Target, acylphosphatase from Thermodesulfobacteriota: MKTVHIIVEGRVQGVFFRDYTQREAERLNLKGWVRNRPEGSVELVASGTVHQLDSLVEWLQTGSPRSVVTALQVEEILPTEKLPRFEIRYKA

Starting binder, a nanobody (VHH): EVQLVESGGGLVQAGGSLRLSCAASGSISNVYRTGWYRQAPGKQRVVVASIKSSGSTFYSNSVKGRFTISRDNAKNTVYLQMNSLKPEDTAVYYCWLIDKSGKFYWGQGTQVTVSS

Co-folded model of the target and the binder:
Amino acid sequence: MKTVHIIVEGRVQGVFFRDYTQREAERLNLKGWVRNRPEGSVELVASGTVHQLDSLVEWLQTGSPRSVVTALQVEEILPTEKLPRFEIRYKA
Amino acid sequence: EVQLVESGGGLVQAGGSLRLSCAASGSISNVYRTGWYRQAPGKQRVVVASIKSSGSTFYSNSVKGRFTISRDNAKNTVYLQMNSLKPEDTAVYYCWLIDKSGKFYWGQGTQVTVSS
Repeated sequence: MKTVHIIVEGRVQGVFFRDYTQREAERLNLKGWVRNRPEGSVELVASGTVHQLDSLVEWLQTGSPRSVVTALQVEEILPTEKLPRFEIRYKA
Repeated sequence: EVQLVESGGGLVQAGGSLRLSCAASGSISNVYRTGWYRQAPGKQRVVVASIKSSGSTFYSNSVKGRFTISRDNAKNTVYLQMNSLKPEDTAVYYCWLIDKSGKFYWGQGTQVTVSS
């Protein structure tokens, strides 16, 4: 089990990106969360096997149908919490 | 307004090299980020590489170590040096640019074909 923090840059807000990310993460049996950032990027944390996480990163290079992904920043982190599912979040 | 024109595509043997160029009609220094997409037949488009105005670069895992993105602000041109080419690199390569207002600009694409 491994946890990654990912920043997705590009045209990734207003294109259902978080919804498609949640669907893909659920298909891959990943746990974590996804949220929009104020500066226009999408931020996520995902926990799972190396194979599951590699599959998510592969999908993120394309993203949702109307998105334009221009960069990914992927960093392994220590788990901060255990989540039972992959959820969409808002952060203050 | 910025217009983008790609060049440098073509047919090359596996293991060979190509250098793609993307000439911009506007100033590259007003650019937030520029880079390359590719789309192979029957597949979805994917990001290949990008570079910020700061010089910070991104490479997809499939090209890291083989491809190098660079820019020349004096020539308003972005380059993609592609080394150690493989048949799976065969695709139409599109140059793109995001200006500091957030507007996207796209080139028409250039075909790269890598034969075994």

The site comprised two stretches of target strand, E9 to R11 and V68 to Q73, together with Q61 and T62 in a helix. Residues are numbered sequentially along each chain, without an antibody numbering scheme. All structures were predicted, and every verdict on binding was computed from their interfaces rather than measured. The starting nanobody had no reliable placement on the target.

## Step 1: F104V

F104V, in CDR3, was expected to enhance affinity and gave the new working design. The nanobody now took up a defined position, with V104 against target V68. Two valines make a compact hydrophobic pairing, and the phenyl ring may have been too bulky here.

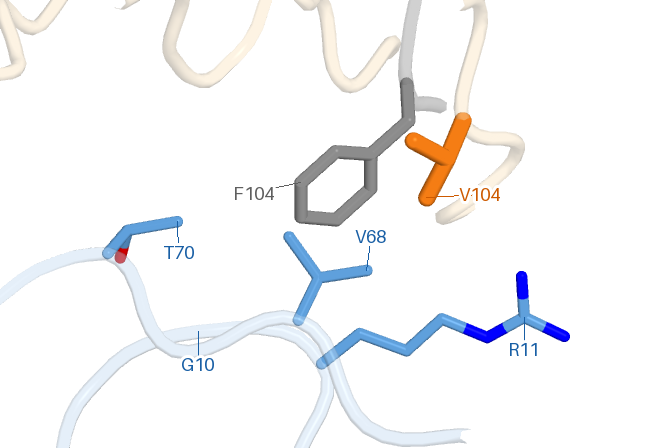
F104V near target G10, R11, V68 and T70, with the old side chain gray, the new one orange and target residues blue. These views use one predicted model apiece and draw its polar contacts as dashes; the discussion ignores those that don't recur across predictions.

## Step 2: S50G/V104G

With S50G/V104G, in CDR2 and CDR3, the nanobody was predicted to bind far more weakly. The glycines removed both the hydroxyl of S50, a residue hydrogen-bonded to the target T70 backbone, and the side chain that met target V68. No dependable complex emerged, and either edit could have been responsible.

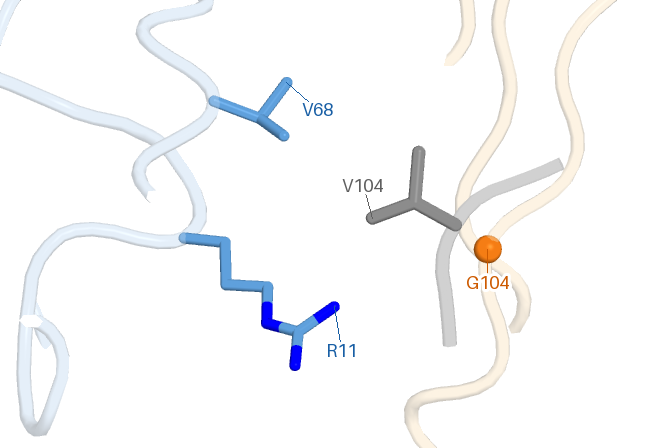
V104G overlaid on the earlier pose, beside target R11 and V68.

## Step 3: F58S

The predicted effect of F58S, in CDR2, was strongly negative. The ring had rested on target T70, A71 and L72, and without it the placement became uncertain. A small polar serine probably could not cover that stretch of strand.

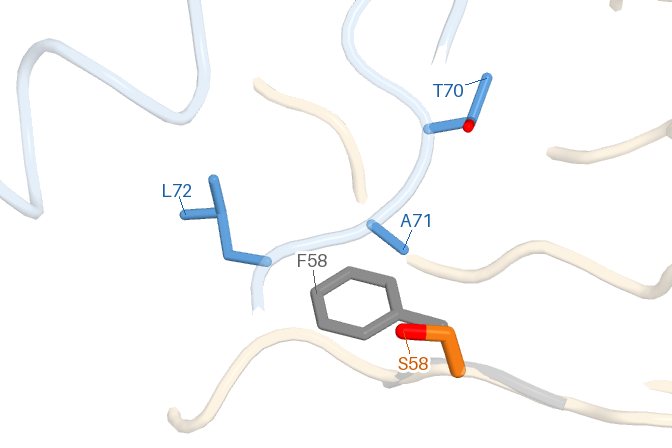
F58S overlaid on the earlier pose, with target T70, A71 and L72.

## Step 4: R33F

R33F, in CDR1, was expected to reduce affinity sharply. Arginine had formed a salt bridge with target E9 and lain against T70, hydrogen-bonding to its side chain and backbone. Phenylalanine offered neither charge nor hydrogen bonds, a plausible reason why the variant lacked a settled position.

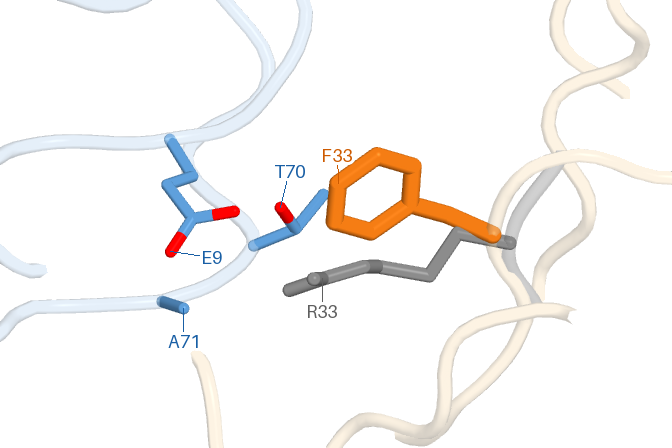
R33F with target E9, T70 and A71.

## Step 5: R33K/G102M

R33K/G102M was predicted to bind much more weakly, and the complex became ill defined. Lysine kept the charge that had paired with target E9 but lacked arginine's reach and branched hydrogen-bonding group. Methionine added bulk in CDR3, where G102 had only grazed target R11. Their effects could not be separated.

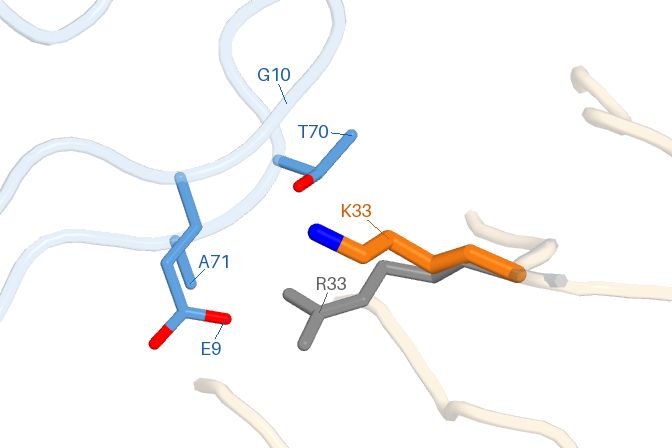
R33K overlaid on the earlier pose, near target E9, G10, T70 and A71.

## Step 6: S50L

For S50L, the predicted effect was large and negative, with no trustworthy placement. S50 had hydrogen-bonded to the target T70 backbone. Leucine, larger and without a hydroxyl, probably suited this close polar contact poorly.

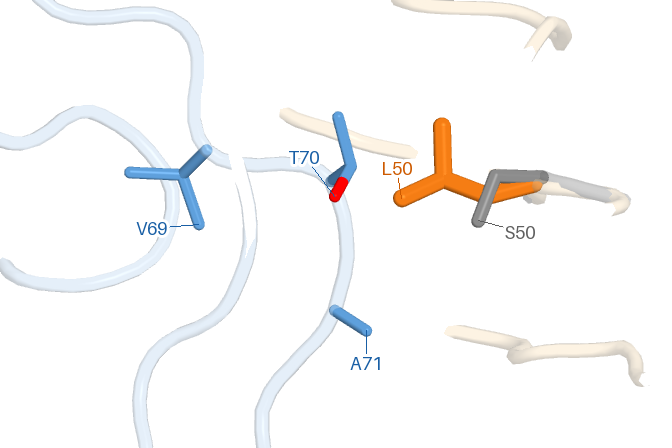
S50L overlaid on the earlier pose, with target V69, T70 and A71.

## Step 7: G102N

G102N was expected to enhance affinity and joined F104V in the working design. Asparagine, like glycine, only brushed target R11, while binder R45 lost a hydrogen bond to the target S67 backbone. These contacts did not explain the gain.

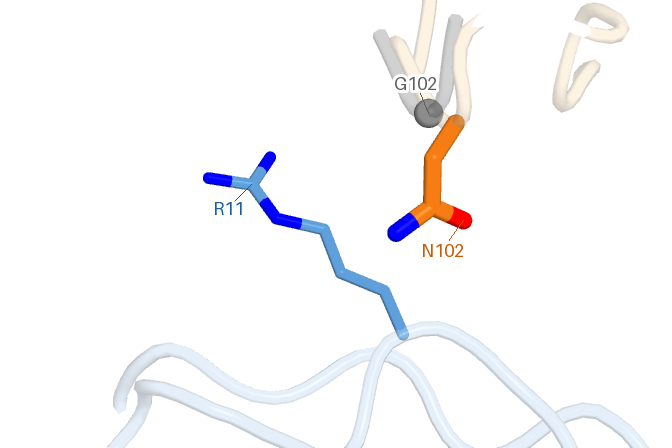
G102N beside target R11.

## Step 8: S50L/N102L

S50L/N102L was expected to reduce affinity greatly, and the nanobody could not be placed with confidence. Replacing the serine bonded to the target T70 backbone had been enough to do this in step 6, so little could be learned about leucine near target R11.

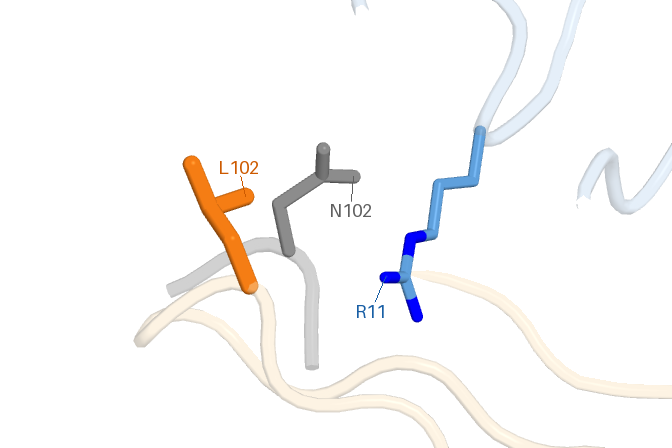
N102L overlaid on the earlier pose, beside target R11.

## Step 9: F58W

With F58W, the nanobody was predicted to bind far more tightly, and the edit was carried forward. Tryptophan gave up phenylalanine's packing against target T70, stayed on A71 and L72, and added a hydrogen bond to the L72 backbone. An indole combines a broad face with an NH donor, which probably suited a strand offering both nonpolar side chains and an accessible backbone.

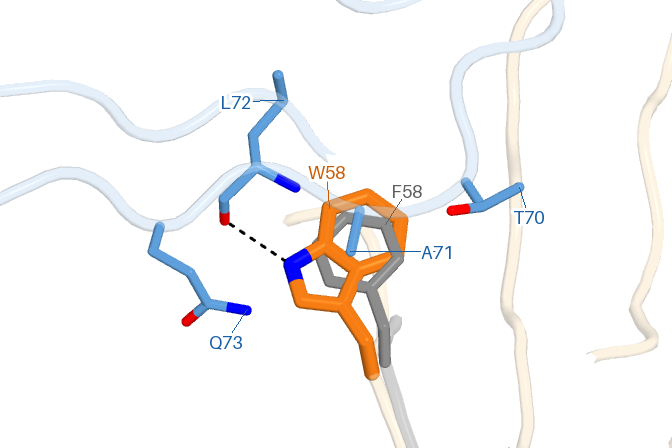
F58W with target T70, A71, L72 and Q73.

## Step 10: R33W/W58F

The predicted effect of R33W/W58F was negative. W33 lay against target E9, T70 and A71, but arginine's salt bridge to E9 and hydrogen bond to T70 were gone. F58 still met A71 and L72 without bonding to the backbone. Packing apparently did not make up for the polar losses, although reversing step 9 might alone have explained the decline.

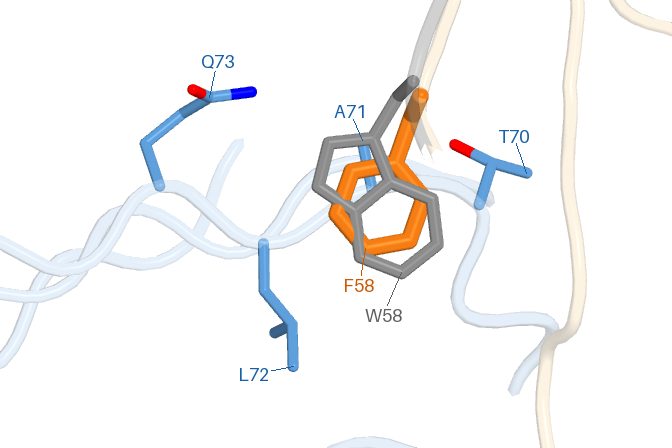
W58F with target T70, A71, L72 and Q73.

## Step 11: S50P/W96D

S50P/W96D was predicted to bind far more weakly and yielded no credible complex. Both original residues had engaged target T70: S50 by hydrogen bonding and packing, W96 in CDR3 by packing. Proline could have distorted the binder's strand, while aspartate put a charge in place of an aromatic surface. Neither was tested alone.

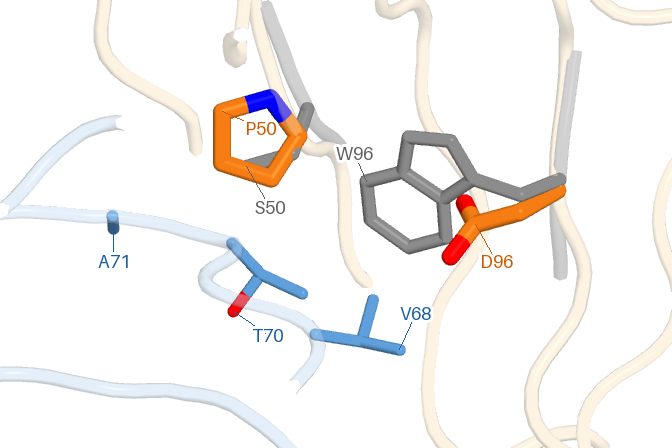
S50P/W96D overlaid on the earlier pose, near target V68, T70 and A71.

## Step 12: R33F

R33F, now alongside N102 and W58, was expected to reduce affinity. The ring rested on target E9 and T70, and binder I98 gained contact with target V68, but arginine's salt bridge and hydrogen bond disappeared. Unlike in step 4, the complex stayed well defined, perhaps because the intervening edits supported it.

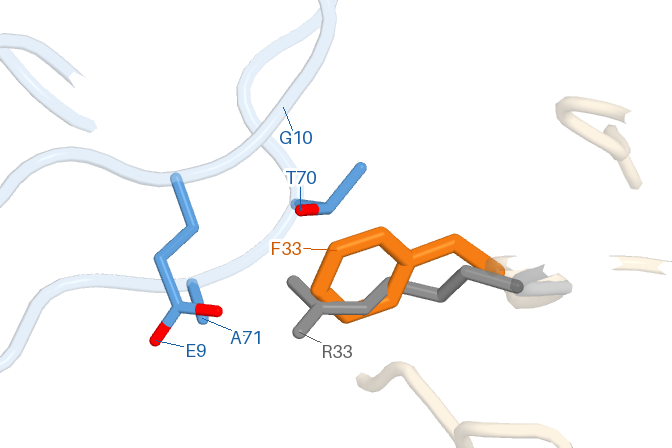
R33F with target E9, G10, T70 and A71.

## Step 13: S50D

S50D had a strongly negative predicted effect and left the binding position unresolved. Serine had sat against target T70 and bonded to its backbone. Polarity alone was evidently insufficient: aspartate is larger, costly to bury, and unable to donate a side-chain hydrogen bond when charged.

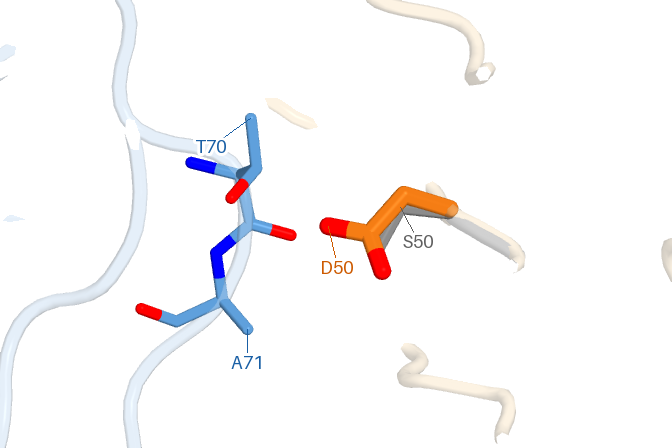
S50D overlaid on the earlier pose, with target T70 and A71.

## Step 14: R33M

The R33M variant was predicted to bind more weakly. Methionine preserved the packing against target T70 but lost the hydrogen bond to it and the salt bridge to E9. Since methionine resembles arginine's nonpolar stem, this suggested that the charged tip mattered.

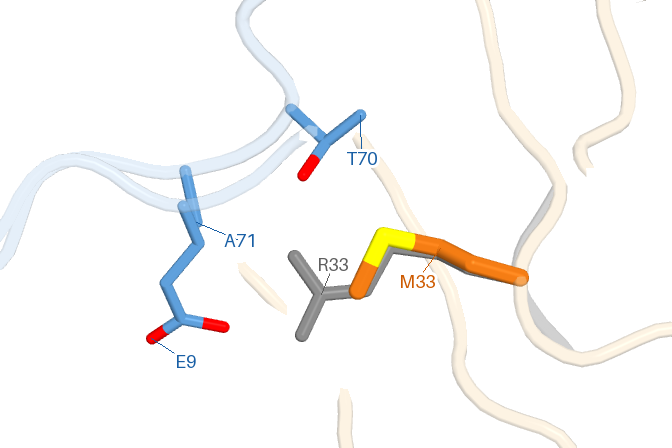
R33M with target E9, T70 and A71.

## Step 15: Y32K/I98L

For Y32K/I98L, the predicted effect was positive, and both edits entered the working design. In CDR3, I98 had only skimmed target R11, V68 and T70, whereas L98 settled against G10. Position 32, in CDR1, made no persistent contact before or after, and binder R33 lost its hydrogen bond to T70. Leucine may have fitted better over the glycine, but its contribution was not isolated.

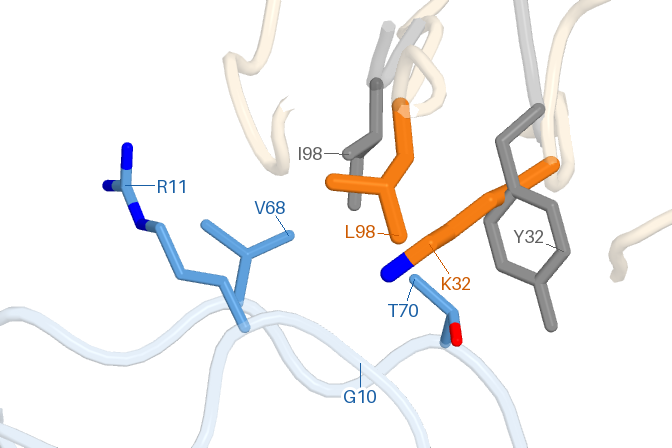
Y32K/I98L with target G10, R11, V68 and T70.

## Step 16: W96F

W96F was expected to leave affinity essentially unchanged, and W96 was retained. Either ring lay against target T70, suggesting that the smaller aromatic surface was enough.

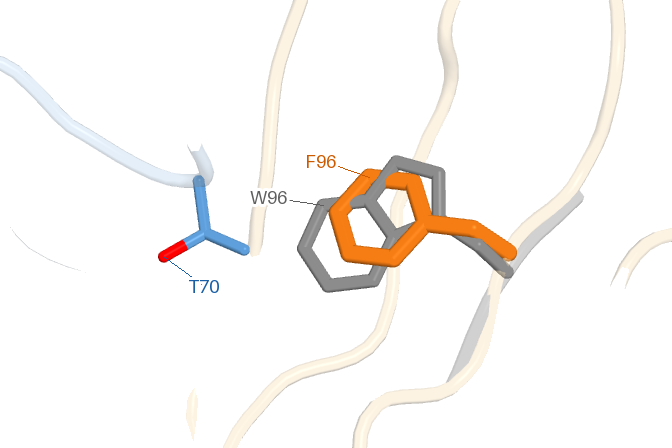
W96F beside target T70.

## Step 17: W58V

W58V was expected to reduce affinity severely, with no reliable placement. Tryptophan had covered target A71 and L72 and bonded to the L72 backbone. Valine, though hydrophobic, had no side-chain donor and probably lacked the reach of an aromatic ring.

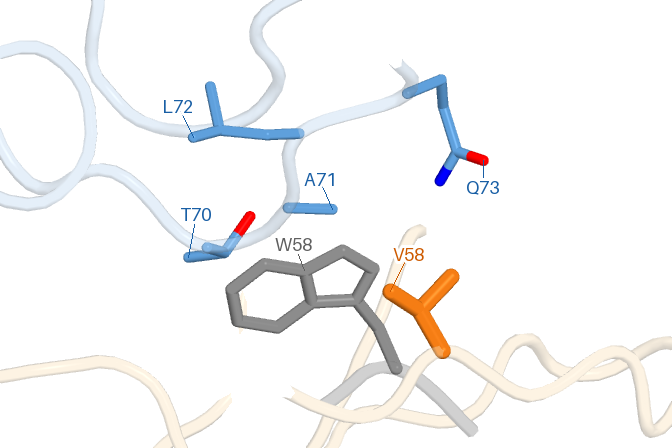
W58V with target T70, A71, L72 and Q73.

## Step 18: R33M/S50H

R33M/S50H was predicted to bind much more weakly, and its position was uncertain. Methionine removed the charge facing target E9, while histidine put a ring where serine had bonded to the T70 backbone. R33M alone had been milder on an earlier design, which tentatively implicated S50H.

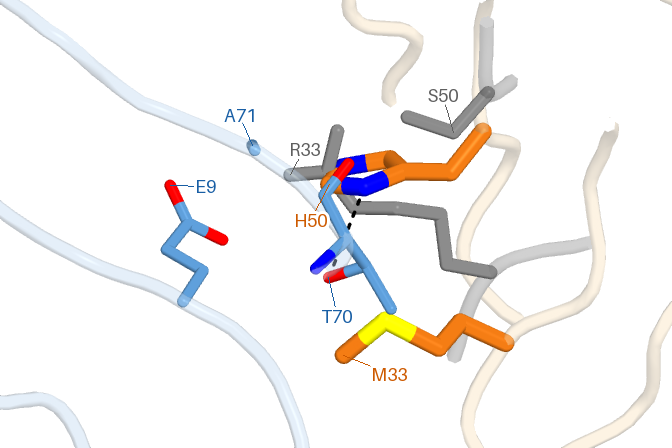
R33M/S50H with target E9, T70 and A71.

## The resulting design and the target's preferences

The best design carried Y32K/F58W/I98L/G102N/F104V and was predicted to bind far more tightly than the starting nanobody, with a confidently modelled interface.

Its sequence: EVQLVESGGGLVQAGGSLRLSCAASGSISNVKRTGWYRQAPGKQRVVVASIKSSGSTWYSNSVKGRFTISRDNAKNTVYLQMNSLKPEDTAVYYCWLLDKSNKVYWGQGTQVTVSS

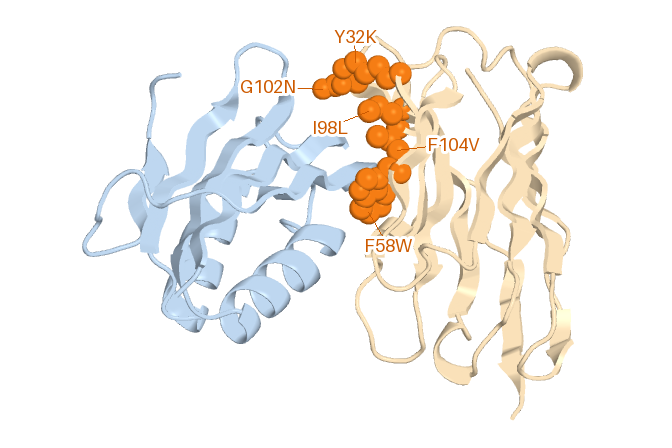
The whole final complex, with the target pale blue, the binder pale orange and side chains that differ from the start as orange spheres.

The predictions favored a binder that covered the target's V68 to L72 strand and hydrogen-bonded to its backbone. They preferred arginine at binder position 33, opposite target E9; a small hydroxyl-bearing serine at 50, against the T70 backbone; and an aromatic residue at 58, best of all tryptophan, over A71 and L72. In CDR3, tryptophan or phenylalanine served at 96, and valine was preferred to phenylalanine at 104, where it finally met target R11 and V68. L98 was favored together with K32, and N102 without an evident structural reason.

The unedited framework supplied the rest of the interface. Binder Y37 and W106 lay against target V68, with Y37 also bonding to the V69 backbone, while binder Q44 to V47 engaged the helix at Q61 and T62.

The predictions argued against uncharged replacements for R33, bulk or negative charge at 50, and small side chains at 58. At all three positions, they favored a side chain that fitted the surface and also made a specific polar contact.